# Mutating a minibinder against a Bacteroidota sorting domain protein

The target is a secretion system C-terminal sorting domain-containing protein from Bacteroidota.

Target sequence: MTPLISANNLQLNEAPNVFQEKNIDKLSAYPNPLTAKTTITFFSASTQFAVFTVKNLLGKTVYINRVLANPGKNDFIFFKEKLDAGMYIYSIQTDSGIISKRLIIK

Starting binder: SEEEKAKEIRKEIKRFLKEMRKVLKKAKKNRREIAKRALKGFEVILEYVREEMPPERAEELVEELRRMFAEELAKALQ

In silico complex, binder last:
Amino acid sequence: MTPLISANNLQLNEAPNVFQEKNIDKLSAYPNPLTAKTTITFFSASTQFAVFTVKNLLGKTVYINRVLANPGKNDFIFFKEKLDAGMYIYSIQTDSGIISKRLIIK
Amino acid sequence: SEEEKAKEIRKEIKRFLKEMRKVLKKAKKNRREIAKRALKGFEVILEYVREEMPPERAEELVEELRRMFAEELAKALQ
């Protein structure tokens, strides 16, 4: 999405999907499913603290860590360690919002 | 294969339902709130089924999983 300033005000996808409103995007985990570890990748618009969590499907937090995000692409390794095989939700949360996706541990 | 995926999904749902029963039995208060979280978690499994299987096969499995979930939720809330 690369809206021109003049076009954003009238589009259904909001007046500027500007850049600053979503400080975090492009969250991914590779590999997913993971066997032992995966690389978590996300994009940050600014230098900010972000909270990374992994939750089971009932919403119990099974891993939590704070990371300092830099502008642009950020990545770090997540290890499954003693987590059981199964489906989970991983998230990056900042003051401006949260983005979540499905994580599968083998 | 589709058979392997279906087997893995059935394993996942059984793990999920077992954990749901345990959490609901311990939580004498806020059981309605936990049931809402369980529904959301169940929907994540259904979304995965629809993404990973052809539509006809996915809907057959979804129907099966819905019956399992409804039955176990009803038992856990009694």
């Amino acid at each position: 999405m690369t809206p021109l300033i003049s076009a954003n005000n009238l589009q259904l996808n909001e007046a500027p999907n500007v850049f600053q409103e979503k400080n975090i995007d492009k969250l991914s985990a590779y590999p997913n499913p993971l066997t032992a570890k995966t690389t978590i990748t996300f994009f940050s618009a600014s230098t900010q603290f972000a909270v990374f969590t992994v939750k089971n499907l009932l919403g119990k937090t099974v891993y939590i860590n704070r990371v300092l995000a830099n502008p642009g692409k950020n990545d770090f390794i997540f290890f499954k360690e003693k987590l059981d095989a199964g489906m989970y939700i991983y998230s990056i949360q900042t003051d401006s919002g949260i983005i979540s996706k499905r994580l599968i541990i083998k | 294969s589709e058979e392997e995926k279906a087997k893995e999904i059935r394993k996942e749902i059984k793990r999920f339902l077992k954990e749901m029963r345990k959490v609901l039995k311990k939580a004498k208060k806020n059981r309605r709130e936990i049931a809402k979280r369980a529904l959301k978690g169940f929907e994540v499994i259904l979304e995965y089924v629809r993404e990973e299987m052809p539509p006809e096969r996915a809907e057959e499995l979804v129907e099966e999983l819905r019956r399992m979930f409804a039955e176990e939720l009803a038992k856990a809330l009694q």

All structures and effects here come from comparing computer predictions, and none is measured.

## Step 1

Problem: The starting binder is the first reference. Its E12 lies against target G86 and M87, hydrogen bonding to the M87 backbone, while its F16 rests on target L57 and L58. What does E12->D + F16->Y do?

Solution: Predicted affinity is far lower. Y16 keeps both leucines, but D12 has no steady partner and binder V44 loses target I89. Aspartate is probably too short to reach, though the tyrosine hydroxyl may also carry a cost.

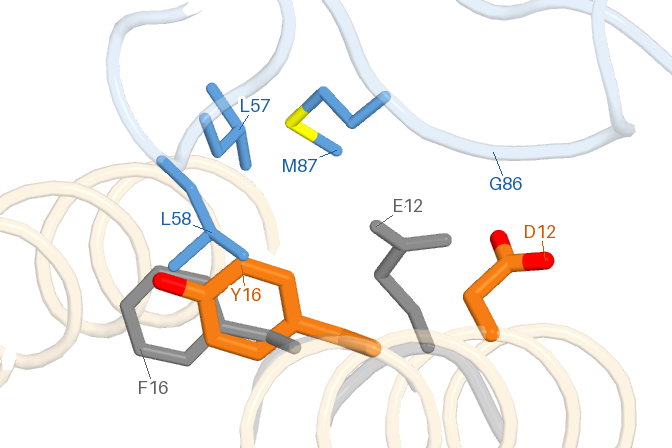
F16->Y and E12->D, with old side chains gray, new ones orange, and target L57, L58, G86 and M87 blue. Dashes in these pictures mark polar contacts in a single prediction; the discussion ignores those that don't recur across predictions.

## Step 2

Problem: Binder F16 covers target L57 and L58, V23 meets L58, and G41 grazes L57. How does F16->V + V23->Y + G41->W fare?

Solution: It ranks far lower, and no reliable complex is predicted. Tryptophan may not fit where glycine sat, and valine may cover the leucines poorly.

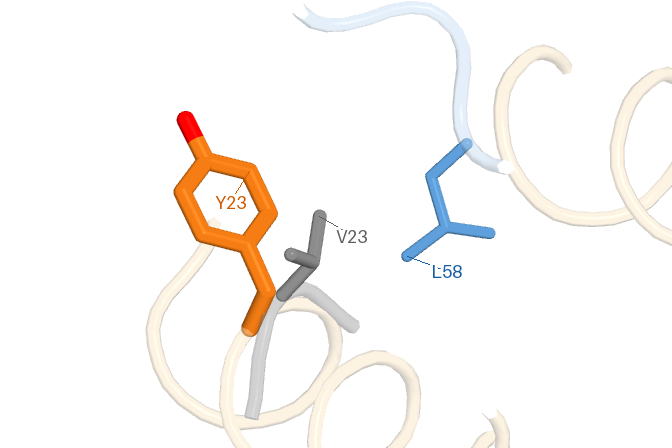
V23->Y near target L58, overlaid on the reference pose.

## Step 3

Problem: Binder R15 touches target A85 and hydrogen bonds to its backbone, while Y48 lies across target M87, R102 and I104. What follows from R15->Y + Y48->K?

Solution: Computed binding drops sharply, leaving the binder's placement uncertain. A plausible cause is trading a broad ring for a positive charge beside target R102.

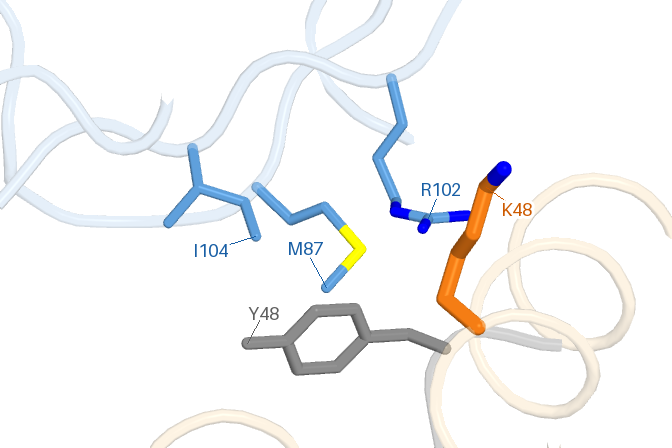
Y48->K with target M87, R102 and I104, overlaid on the reference pose.

## Step 4

Problem: M20 and V23, in the binder's first helix, both contact target L58. What is the effect of M20->F + V23->P?

Solution: The calculation strongly disfavors the pair and finds no dependable binding arrangement. Proline lacks the backbone NH that helical hydrogen bonding needs, so it probably distorts the helix. Phenylalanine may add crowding.

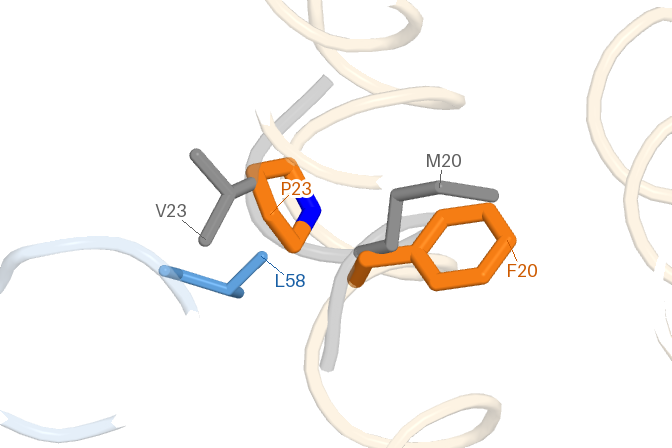
M20->F and V23->P beside target L58.

## Step 5

Problem: E47 and E51, in the binder's second helix, each form a salt bridge with target R102. How does E47->K + E51->D compare?

Solution: It ranks about the same, and the reference stays. K47 puts a like charge near R102, while D51 keeps a salt bridge. The bridge from position 47 appears dispensable.

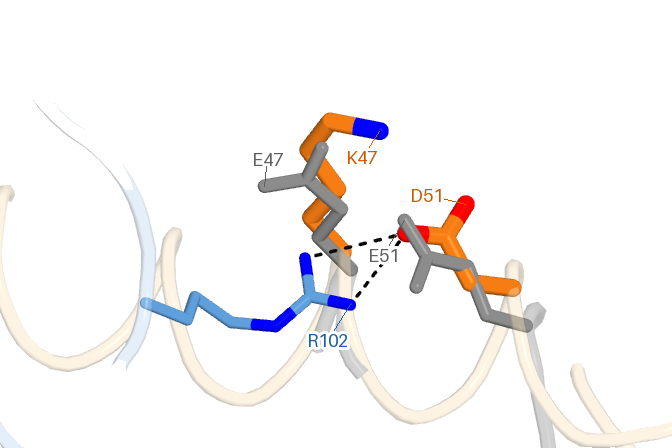
E47->K and E51->D around target R102.

## Step 6

Problem: Binder E19 rests on target L58, and V44 on target L57, I89 and R102. What happens with E19->L + V44->Q?

Solution: Predicted affinity is higher, and this becomes the reference. L19 contacts target N56 as well as L58. Q44 keeps L57 and I89 and hydrogen bonds to R102. Binder I45 gains target M87, while E12 loses its packing there and R15 its hydrogen bond to target A85.

Leucine probably suits the nonpolar L58 better than a charge does, and glutamine can pack with its stem while offering arginine a polar tip. Either mutation could account for the gain.

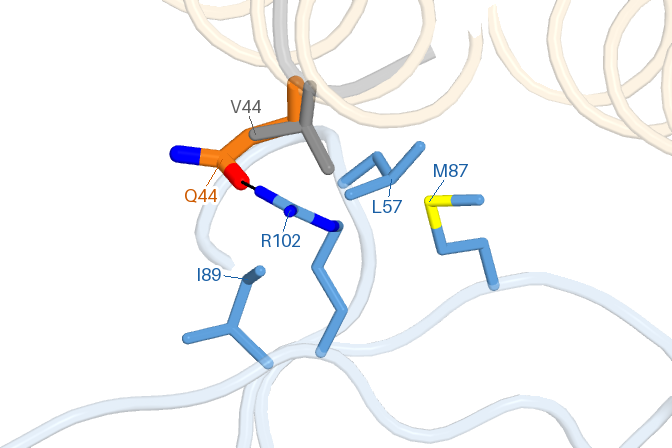
V44->Q among target L57, M87, I89 and R102.

## Step 7

Problem: Binder E8 and A38 only brush target K106 and L58, respectively. E12 touches target G86 and hydrogen bonds to the M87 backbone. Where does E8->M + E12->L + A38->L rank?

Solution: It ranks lower. M8 reaches target P33 and I104, L12 covers G86, M87 and I104, and L38 meets L58. However, binder F16 and R37 lose L58, and L19 loses target N56. L38 may displace packing that is worth more than the new contacts.

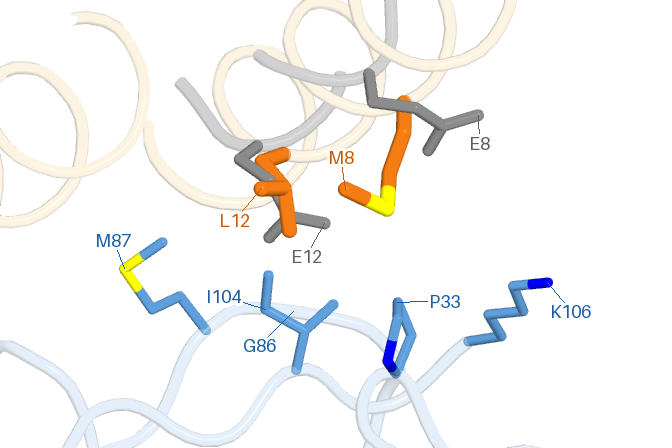
E12->L and E8->M with target P33, G86, M87, I104 and K106.

## Step 8

Problem: Binder G41 sits just at the edge of target L57. Q44 contacts target L57 and I89 and hydrogen bonds to R102, which also pairs with binder E47. What does G41->Y + Q44->D + E47->Q do?

Solution: The variant is much less likely to bind, by the model, which cannot place it reliably. As in step 2, a large ring at position 41 may collide with the target. Aspartate may also be too short to replace Q44.

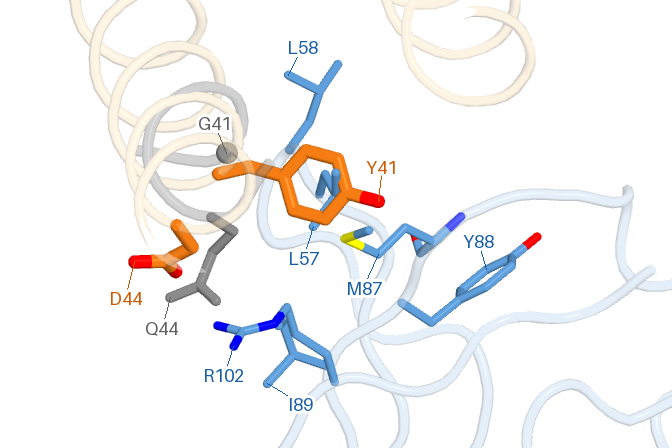
Q44->D and G41->Y near target L57, I89 and R102, overlaid on the reference pose.

## Step 9

Problem: Binder E12 contacts target G86 and the M87 backbone, R15 leans on target A85, and V23 on target L58. How does E12->V + R15->W + V23->A fare?

Solution: Computed binding goes up, and all three mutations join the reference. V12 nestles against target M87 and I104, and W15 spreads over A85, G86 and K106. A23 hardly reaches L58, and binder I45 loses M87. Nonpolar packing at 12 and 15 plausibly outweighs the lost hydrogen bond, although no mutation is tested alone.

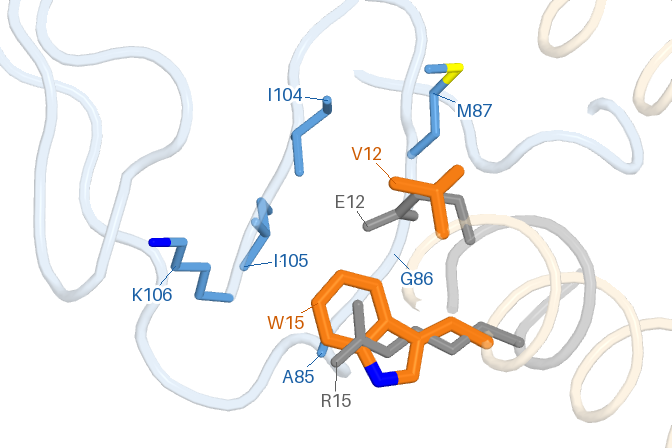
R15->W and E12->V against target A85, G86, M87, I104 and K106.

## Step 10

Problem: Binder E47 and E51 pair with target R102, and Y48 spans target M87, R102 and I104. What comes of E47->D + Y48->K + E51->S?

Solution: Predicted affinity is far lower, with no trustworthy bound structure. Y48->K is shared with step 3, which points to the lost ring or added charge, but weaker pairing with R102 may contribute.

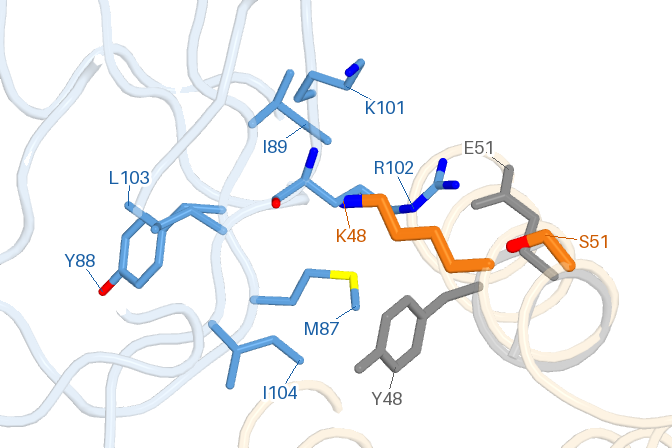
Y48->K and E51->S near target M87, R102 and I104, overlaid on the reference pose.

## Step 11

Problem: Binder W15 covers target A85, G86 and K106, while A38 skims target L58. How does W15->M + A38->V compare?

Solution: Computed binding is essentially unchanged, so the reference stands. M15 keeps only A85, and V38 settles against L58. Either the changes offset each other or tryptophan's extra contacts add little.

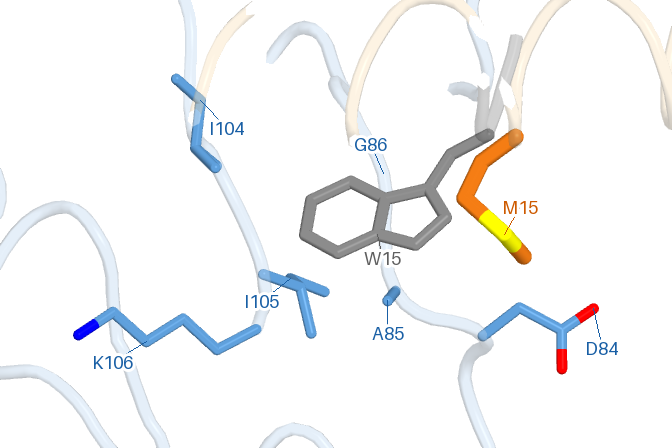
W15->M beside target A85, G86 and K106.

## Step 12

Problem: Binder E8 makes faint contact with target P33 and I104, and E47 forms a salt bridge with target R102. What is the effect of E8->L + E47->A?

Solution: The variant ranks about level and is not kept. L8 lies against P33 and I104, while A47 scarcely reaches R102. Again the bridge seems optional, though the new packing could mask a loss.

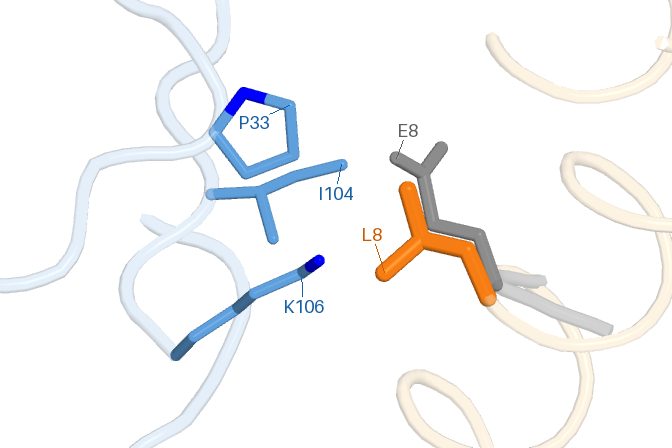
E8->L with target P33, I104 and K106.

## Step 13

Problem: Binder E8 grazes target P33 and I104, and F16 sits on target L57 and L58. What happens with E8->Q + F16->M?

Solution: Computed binding goes down steeply. Q8 only brushes target I104 and K106, M16 holds L57 but not L58, and binder Y48 loses target R102. Since position 8 makes so little contact, removing the ring at 16 is the likelier cause.

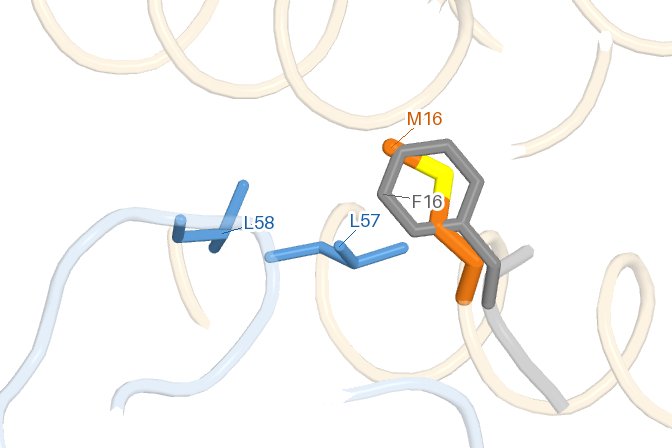
F16->M beside target L57 and L58.

## Step 14

Problem: Binder W15 lies over target A85, G86 and K106, and Y48 over target M87, R102 and I104. Where does W15->M + Y48->F rank?

Solution: It roughly ties with the reference, which is retained. F48 keeps all of tyrosine's partners, M15 touches only A85, and binder F16 loses target L58. The ring at 48 appears to matter more than its hydroxyl.

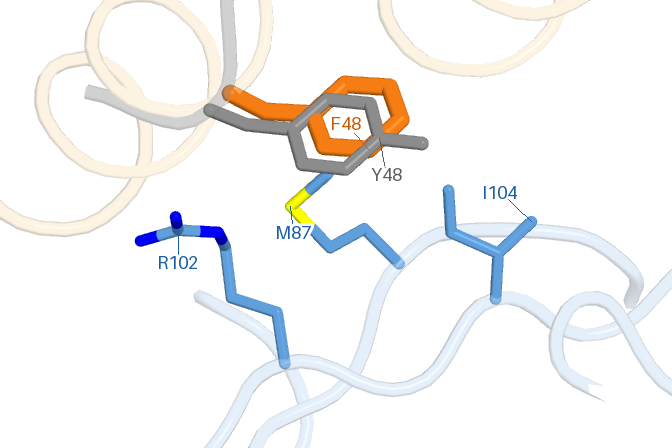
Y48->F against target M87, R102 and I104.

## Step 15

Problem: Binder E8 skims target P33 and I104, and L19 contacts target N56 and L58. Q44 meets target L57 and I89 and hydrogen bonds to R102. What does E8->K + L19->E + Q44->K do?

Solution: It is heavily disfavored by the calculation, and no convincing complex emerges. K44 is probably repelled by R102, while E19 returns a charge to the nonpolar L58.

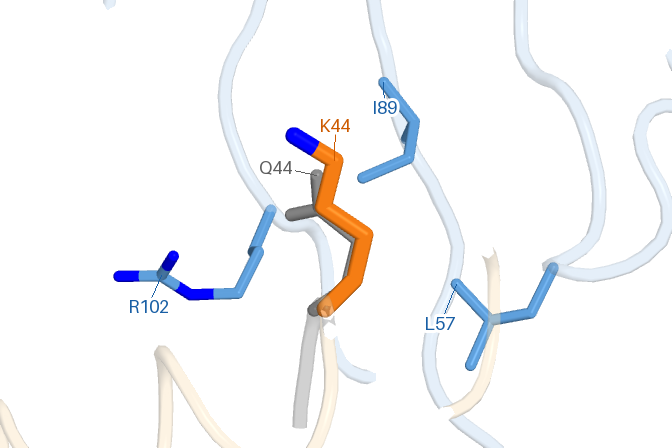
Q44->K with target L57, I89 and R102.

## Step 16

Problem: Binder E8 lightly touches target P33 and I104, F16 covers target L57 and L58, and Q44 engages target L57, I89 and R102. How does E8->L + F16->H + Q44->E fare?

Solution: Predicted affinity is about the same, and the reference holds. L8 rests on P33 and I104, and H16 on L57 alone. E44 keeps glutamine's partners and forms a salt bridge with R102, as binder E47 loses its own. Histidine's flat ring may partly replace phenylalanine, or the other mutations may compensate for it.

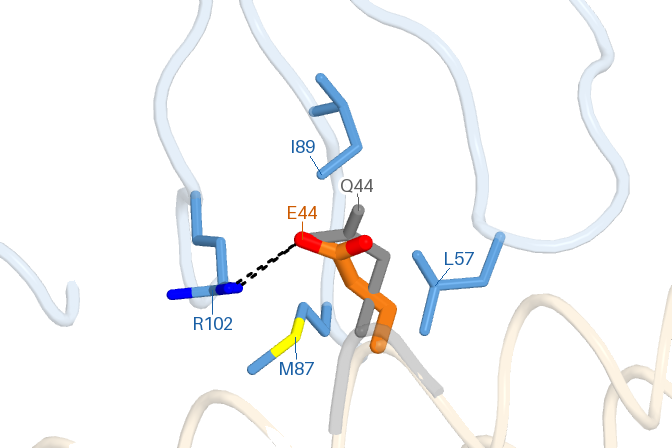
Q44->E among target L57, M87, I89 and R102.

## Step 17

Problem: Binder L19 lies against target N56 and L58, A38 barely reaches L58, and E51 pairs with target R102. What follows from L19->I + A38->Y + E51->D?

Solution: The variant ranks far lower, and its position on the target is unresolved. D51 is tolerated in step 5, so suspicion falls on the bulky Y38 or the different branching of I19.

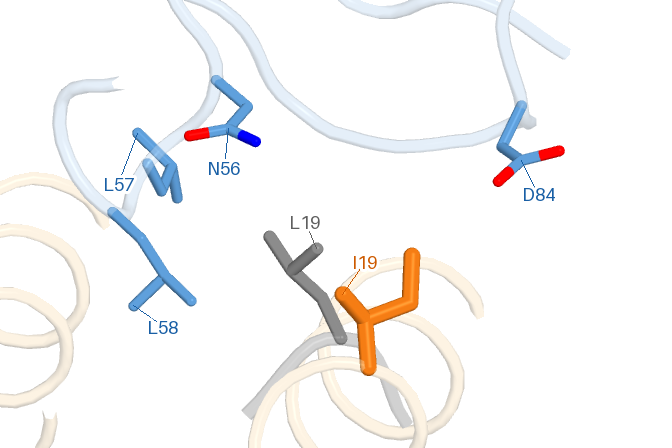
L19->I near target N56, L57, L58 and D84, overlaid on the reference pose.

## Step 18

Problem: Binder A38 brushes target L58, and I45 presses on target L57. What comes of A38->L + I45->L?

Solution: By the model, binding is much less likely. L38 meets L58, but L45 leaves L57 and only grazes target M87. Binder F16, L19 and Q44 lose target L58, N56 and L57, respectively. The first two losses echo step 7, suggesting that L38 crowds the site, and L45 may add to the damage.

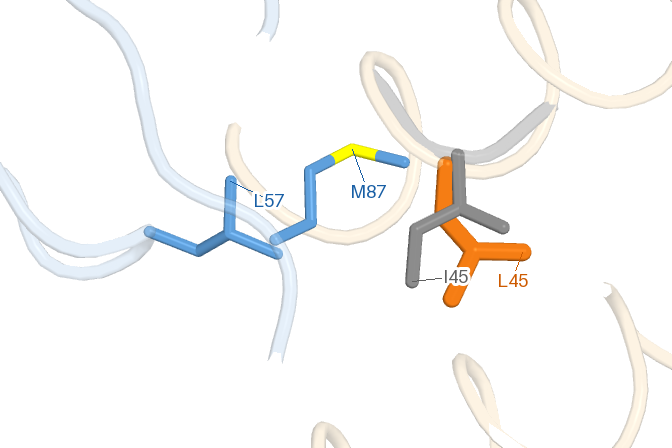
I45->L with target L57 and M87.

## The final design

The best design is the reference from step 9, carrying E12->V + R15->W + E19->L + V23->A + V44->Q. Its predicted affinity is far higher than the starting binder's, and its interface is modelled with confidence.

Final sequence: SEEEKAKEIRKVIKWFLKLMRKALKKAKKNRREIAKRALKGFEQILEYVREEMPPERAEELVEELRRMFAEELAKALQ

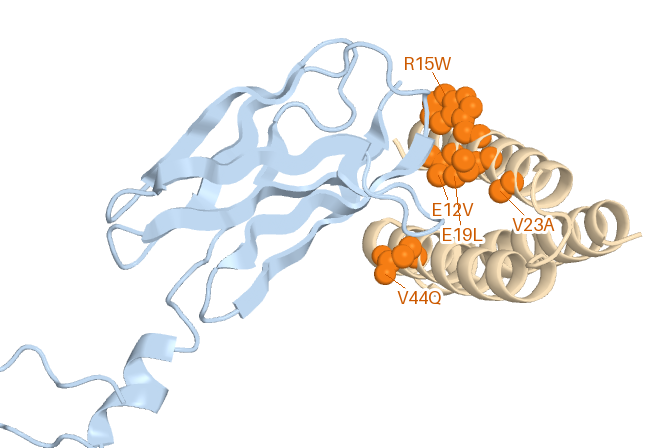
The final complex, with the target pale blue, the binder pale orange, and side chains that differ from the start as orange spheres.

## What this target wants

The predictions favor closely fitted nonpolar packing around target L57 and L58, supplied by binder F16, L19 and I45, with R37 also against L58. Around target M87 and I104, they favor valine at binder position 12 and an aromatic ring, tyrosine or phenylalanine, at 48. Tryptophan or methionine at 15 covers target A85.

Target R102 is best met by glutamine or glutamate at binder position 44, with an acid at 51 alongside. Binder positions 8 and 47 appear more forgiving, and alanine suffices at 23.

The calculation disfavors variants with lysine at 44 or 48, large rings at 41, leucine or tyrosine at 38, proline at 23, aspartate at 12 or leucine at 45. Tyrosine, valine and methionine at 16 also appear only in much lower-ranked variants. Because every mutation is tested alongside others, these preferences remain inferences.